# Designing a minibinder for an Asgard DUF3303 protein

The target, a DUF3303 domain-containing protein from the Asgard group: MAGGRISGDIGSTDFVYLSLYRLRVLDDEDKKKWFKNWREIRKHLPKGMSIVTEATSAFGTEYTGFTVYEGPLEKFQELVDKIEEYSGSFVEKSLTIIGTTGFSLPTAEFQKILEGRPVD

The 71-residue starting binder: ERRYTREFVVPFNVGGVRYFFTIEYTGEEDDDDKDDDDESDYRKEFRKAFKEILEIIKKFFALFFLFFFLR

The predicted pose of the binder on its target:
């Protein structure tokens, strides 16, 4: 897995975020600002967040591209805050699909269920 | 004025049927605020809403787990 973090801590469940974004029409100066600001966001991701993958073209959609993140919900909130501060003016619209890894349960709790043990 | 849309979707499955929990934040922003810190105030409003949305999502997954595995 990109980013190297694995959810397994009680109360610290990682989620996967597919964030599709549509950029406004940007002139050359705004394109430079967009890339510079995005670089800063990537350098200072909240601890526990990682970028799994990204694409600059989303085939068959109205979106410019997408980024896939992984991390805890609380850290994703911090990430969204930074993205809006640094890049929000460049983004006309976005769609974020929030999913879980595996079967939508913390790994430890899911393991207990598979083994037939009680879940606390 | 320019459109500003942020949408969040949590897909889930119940009984082989896929459902979506969707939250959309839509508004318009002023074109001439490039040197203004209004993004900070707007961002605070969005953050508060998003924080509440995240708490709902956490509770939803907790209930989903209980619903499917306590039967």
């Amino acid at each position: 897995m990109a980013g190297g973090r694995i959810s397994g801590d009680i109360g610290s469940t990682d989620f996967v975020y597919l964030s599709l974004y549509r950029l406004r029409v940007l002139d050359d100066e705004d394109k430079k600002k967009w890339f510079k600001n995005w670089r800063e966001i990537r350098k200072h991701l909240p601890k526990g967040m990682s970028i799994v993958t990204e694409a600059t073209s989303a085939f068959g959609t109205e979106y410019t591209g997408f980024t896939v993140y992984e991390g805890p919900l609380e850290k994703f909130q911090e990430l969204v805050d930074k993205i809006e501060e640094y890049s929000g003016s460049f983004v006309e619209k976005s769609l974020t699909i929030i999913g879980t890894t595996g079967f939508s349960l913390p790994t430890a709790e899911f393991q207990k269920i598979l083994e037939g043990r009680p879940v606390d | 004025e320019r459109r500003y849309t942020r949408e969040f979707v949590v897909p889930f499955n119940v009984g082989g049927v896929r459902y979506f929990f969707t939250i959309e934040y839509t508004g318009e922003e002023d074109d001439d605020d490039k040197d203004d810190d209004d993004e900070s105030d707007y961002r605070k409003e969005f953050r508060k809403a998003f924080k509440e949305i995240l708490e709902i999502i956490k509770k939803f997954f907790a209930l989903f787990f209980l619903f499917f595995f306590l039967r």

The site combines an exposed strand edge, target E92 to I98, with a helical face bearing hydrophobic L73, F76 and V80 and acidic E74, D81 and E84. The binder pairs its first strand with that edge and lays its helix against the face. Every structure and outcome here is computed, with no affinity measured.

Each mutant is made from the working design, the best so far, and compared with it.

## 1. What does Y4N do?

Computed binding goes up, and Y4N is kept. The tyrosine hydrogen-bonds to target E84, whereas the asparagine bonds to target R24 in a shifted pose. A short polar side chain may fit this part of the binder's strand better.

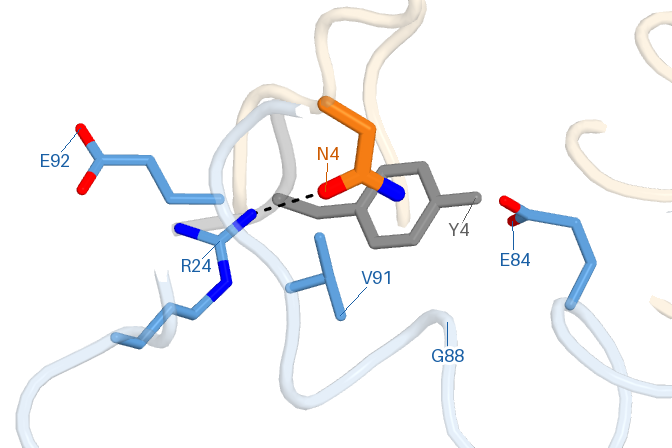
Y4N near target R24 and E84, with the old side chain gray, the new one orange and target residues blue. The close-ups each come from a single predicted structure, whose polar contacts are dashed; the description keeps to bonds found in a majority of the models.

## 2. How does F50L/F61V fare?

Predicted affinity increases greatly, and both changes join the working design. On the binder's helix, position 50 trades target F76 for D81, keeping Q77 and V80. Position 61 gives up target I10, T100 and F103, keeping F15. The pose shifts and binder I57 reaches target I98. Smaller side chains may let the helix settle better, though neither change can be credited alone.

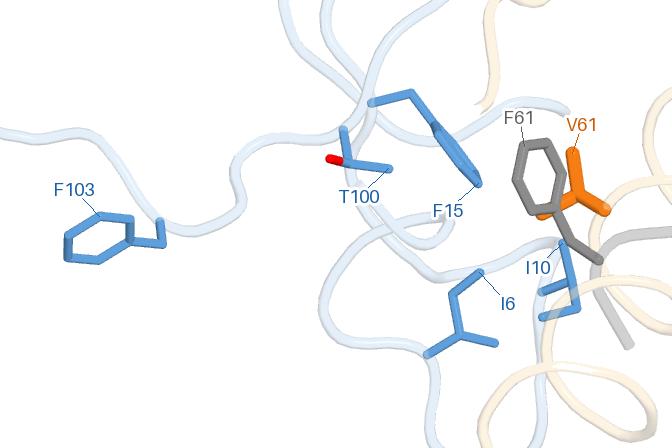
F61V among target I10, F15, T100 and F103.

## 3. What happens with K58L?

Computed binding drops sharply, so K58 stays. This helix lysine lies against target L73 and forms a salt bridge with E74. Leucine cannot supply the charge, which probably matters, but the mutant has no reliable pose to inspect.

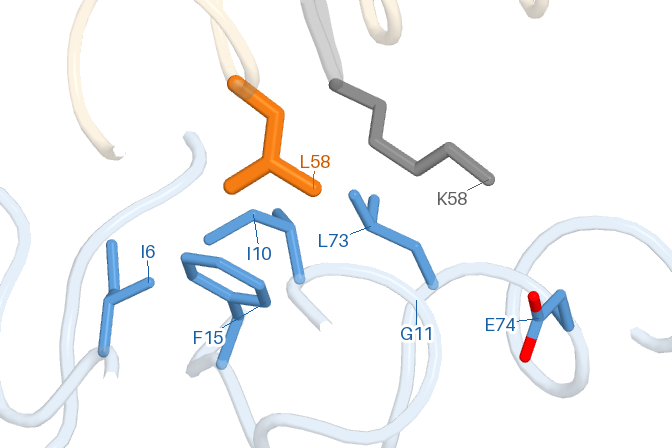
K58L laid onto the earlier pose, near target L73 and E74.

## 4. What comes of E7K/Y19R/F69L?

The trio is predicted to stabilize the complex and is carried forward. Binder position 7 retains its backbone bonds to target S94 and T96 and its contact with L95. Position 19 has no lasting target contact either way. At the helix's end, L69 rests on target I6, where phenylalanine only grazed target A2. Their separate contributions are unclear.

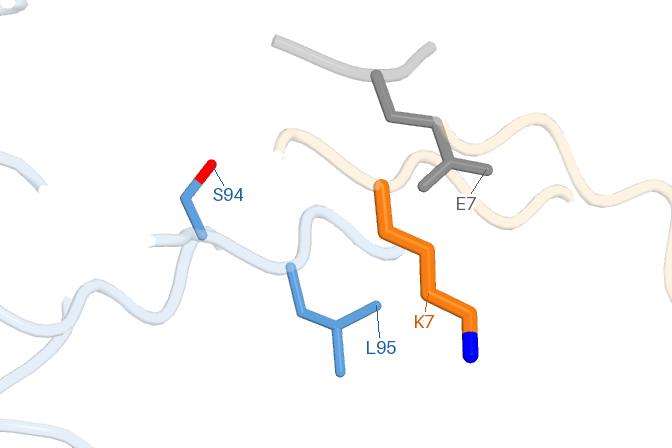
E7K beside target S94 and L95.

## 5. And K7E/D32G?

Predicted affinity decreases, and the pair is dropped. Binder position 7 keeps its strand contacts, and loop position 32 has no steady partner before or after. The pose shifts, however: binder V10 leaves target I98, and binder R47 stops packing against target E84 and E85.

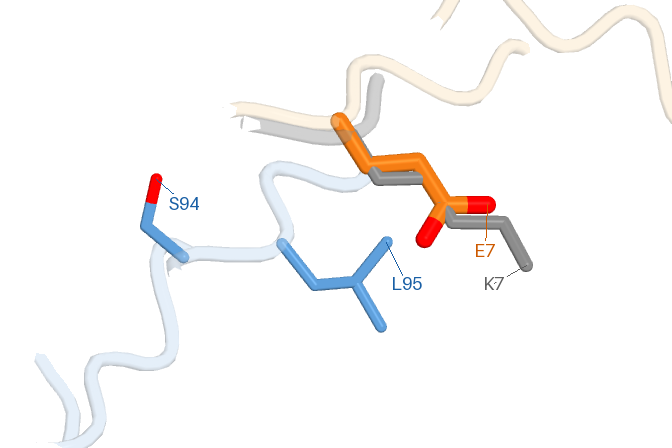
K7E next to target S94 and L95.

## 6. Where does K7E/V9I lead?

Computed binding goes down, leaving the working design unchanged. Binder I9 preserves the backbone bonds to target T96 and I98 and adds contact with L95. Binder R47 loses its salt bridge to target E85 as the pose moves, perhaps outweighing that gain.

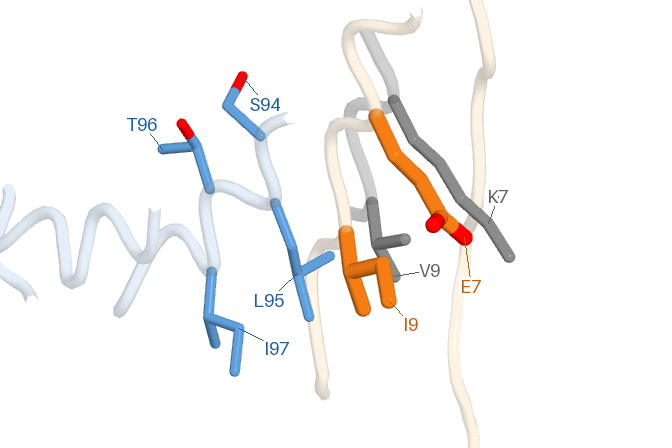
V9I and K7E along target S94 to I97.

## 7. What is the effect of V10A/V14I?

The pair is predicted to destabilize the complex severely and is discarded. Binder V10 sits against target I98, which alanine scarcely reaches. Position 14 has no regular target contact with either side chain, making the lost hydrophobic packing the likelier cause.

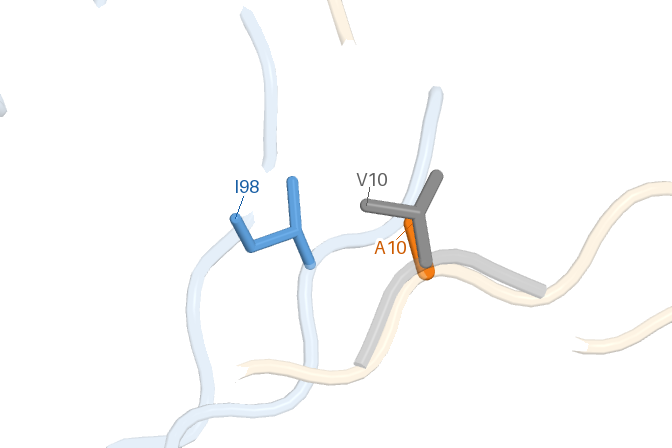
V10A beside target I98.

## 8. How does K7E/A62I compare?

Predicted affinity falls, so neither change stays. Binder A62 brushes target I10, while isoleucine finds no steady partner in the shifted pose. Position 7 holds its contacts, but binder V10 and R47 again lose packing.

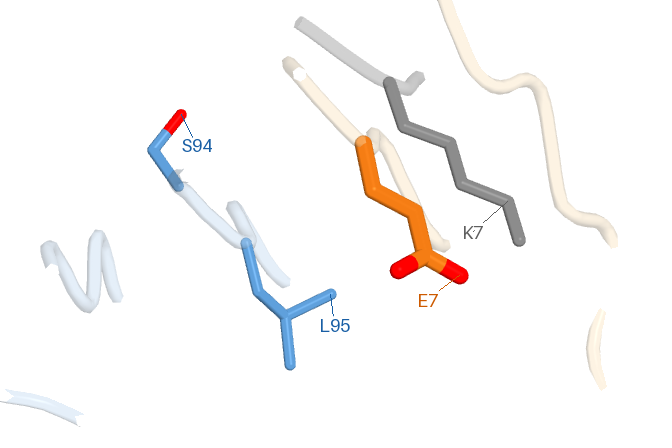
K7E by target S94 and L95.

## 9. What does K7E do alone?

Computed binding goes down, and K7 remains. This change could therefore account for the declines in mutants 5, 6 and 8. Its own contacts are unchanged and do not explain the result. Lysine may suit the site's acidic character at longer range: with glutamate, the pose shifts and binder R47 loses its salt bridge to target E85.

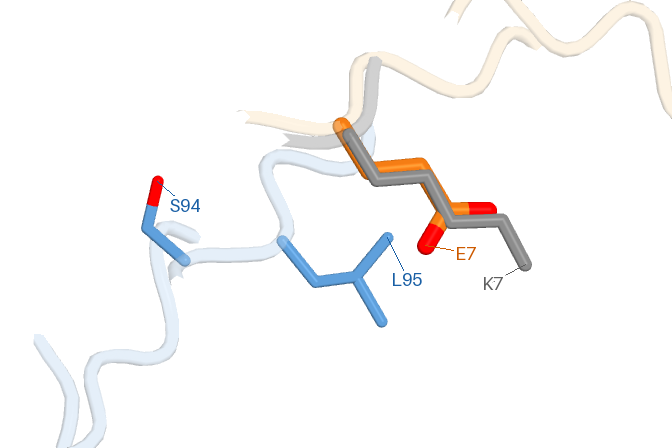
K7E alone, with target S94 and L95.

## 10. What about V61Y?

Predicted affinity decreases steeply, so valine is retained. In the working design, binder V61 nestles among target I10, F15 and L73. Tyrosine keeps only F15 of these and hydrogen-bonds to the backbone of target I98. The ring probably displaces the helix, consistent with the gain when F61 was replaced in mutant 2.

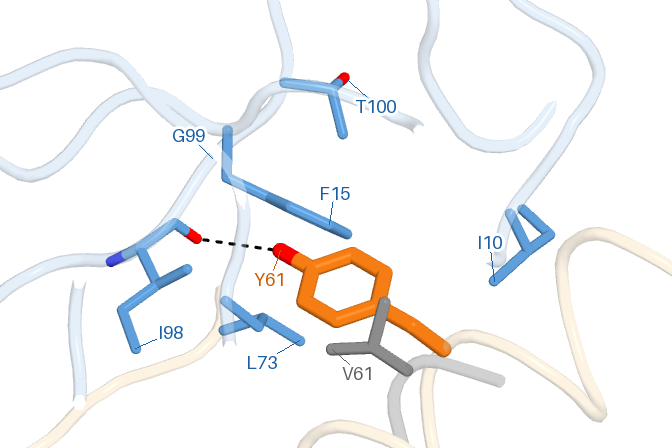
V61Y among target I10, F15, L73 and I98.

## 11. How does V10A fare by itself?

Computed binding plunges, and V10 stays. Contact with target I98 nearly vanishes, the pose shifts, and neighboring binder P11 comes off target I97. This change suffices for a loss like mutant 7's, suggesting that valine's branched side chain anchors the strand.

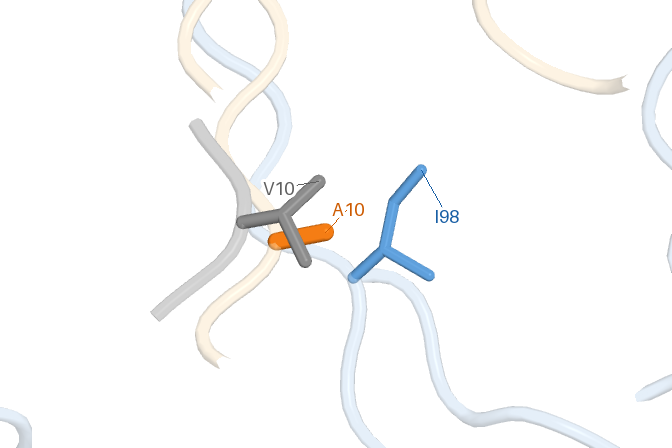
V10A alone, facing target I98.

## 12. What follows from P11A?

It is predicted to destabilize the complex greatly and is not kept. The binder's proline packs against target I97, while alanine merely skims I98 in a shifted pose. The ring probably supplies both hydrophobic contact and backbone rigidity.

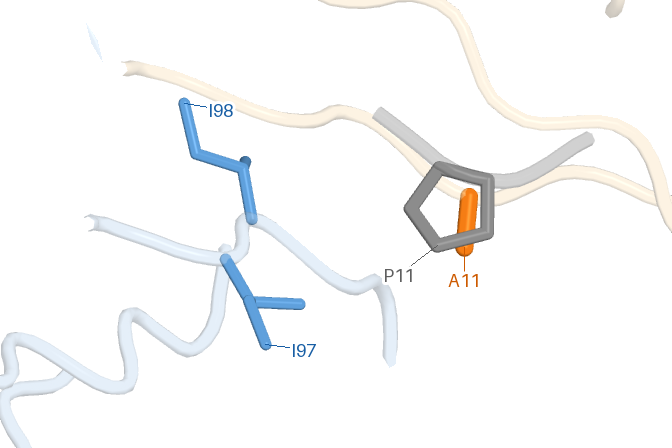
P11A near target I97 and I98.

## 13. What does V10A/V61Y give?

Predicted affinity is far lower, and the pair is set aside. Binder A10 hardly meets target I98, while binder Y61 touches target F15 and T100 but loses I10 and L73. The larger side chain does not appear to compensate for the smaller one.

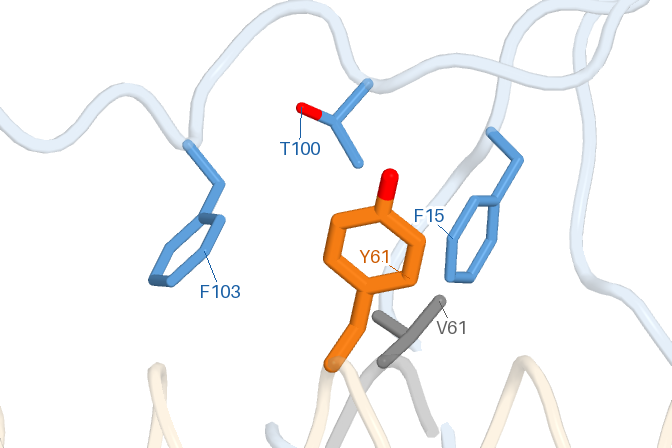
V61Y with the old binder laid onto the new pose, near target F15, T100 and F103.

## 14. And A62I on its own?

Computed binding is essentially unchanged, and the working design keeps alanine. Isoleucine turns a glancing contact with target I10 into real packing without evident benefit. This also points to K7E as the source of mutant 8's decline.

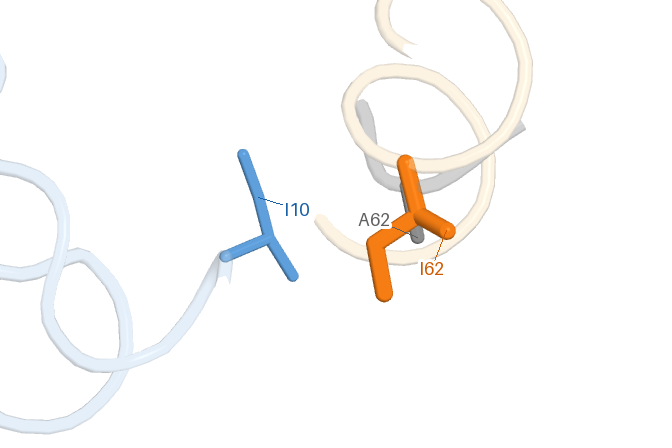
A62I beside target I10.

## 15. What happens with N4V/K7E/V10A?

Predicted affinity decreases drastically, and all three changes are dropped. No dependable pose emerges. Valine cannot make binder N4's side-chain hydrogen bond to target R24, but the other two changes are each unfavorable alone, so N4V's share is unknown.

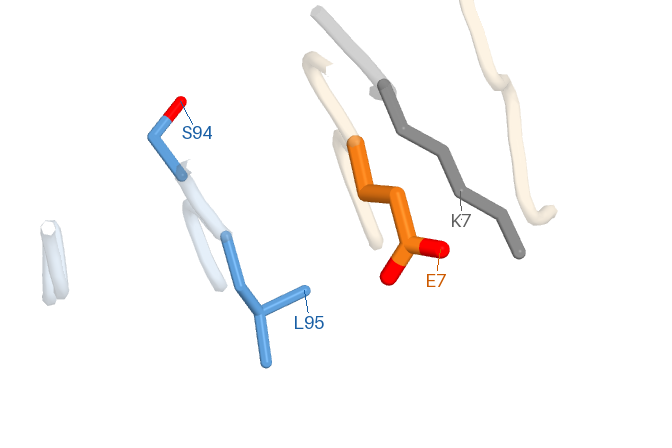
K7E from the triple mutant, near target S94 and L95.

## 16. How does V10A/F68Y turn out?

Computed binding goes down sharply, so the working design stands. The mutant's placement is too uncertain to read contacts from. Binder F68 has no consistent target partner to lose, and V10A alone could explain the drop, leaving tyrosine's effect unresolved.

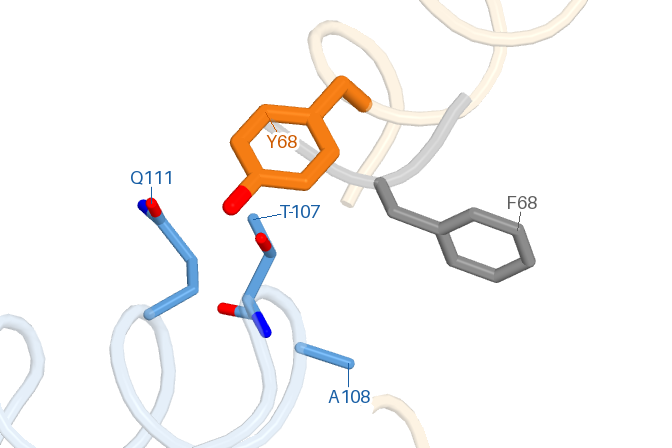
F68Y laid onto the earlier pose, near target T107, A108 and Q111.

## What does this target want from a binder?

The best design is mutant 4, carrying Y4N/E7K/Y19R/F50L/F61V/F69L: ERRNTRKFVVPFNVGGVRRFFTIEYTGEEDDDDKDDDDESDYRKEFRKALKEILEIIKKFVALFFLFFLLR

Its interface is confidently modelled, and its predicted affinity is far above the starting binder's.

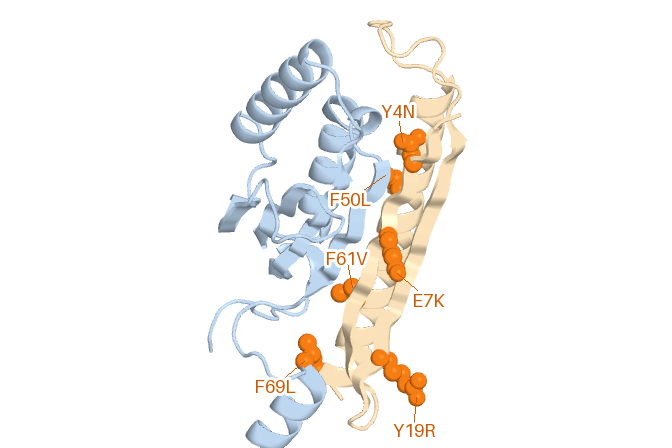
The final complex, with the target pale blue, the binder pale orange and side chains that differ from the start as orange spheres.

The predictions favor a binder strand whose positions 5, 7 and 9 pair with the target backbone from E92 to I98, with V10 and P11 covering target I98 and I97. They prefer asparagine to tyrosine at binder position 4, beside target R24, and lysine to glutamate at 7.

On the binder's helix, they favor compact valine at 61, against target I10, F15 and L73. Leucines at 50 and 69 accompany predicted gains, though neither is tested alone. Positive side chains meet the target's acids: binder K58 pairs with target E74, while the untested binder R6, R47 and K51 pair with target E84, E85 and D81.

The changes to avoid, by these predictions, are alanine at binder positions 10 or 11, glutamate at 7, leucine at 58 and tyrosine at 61.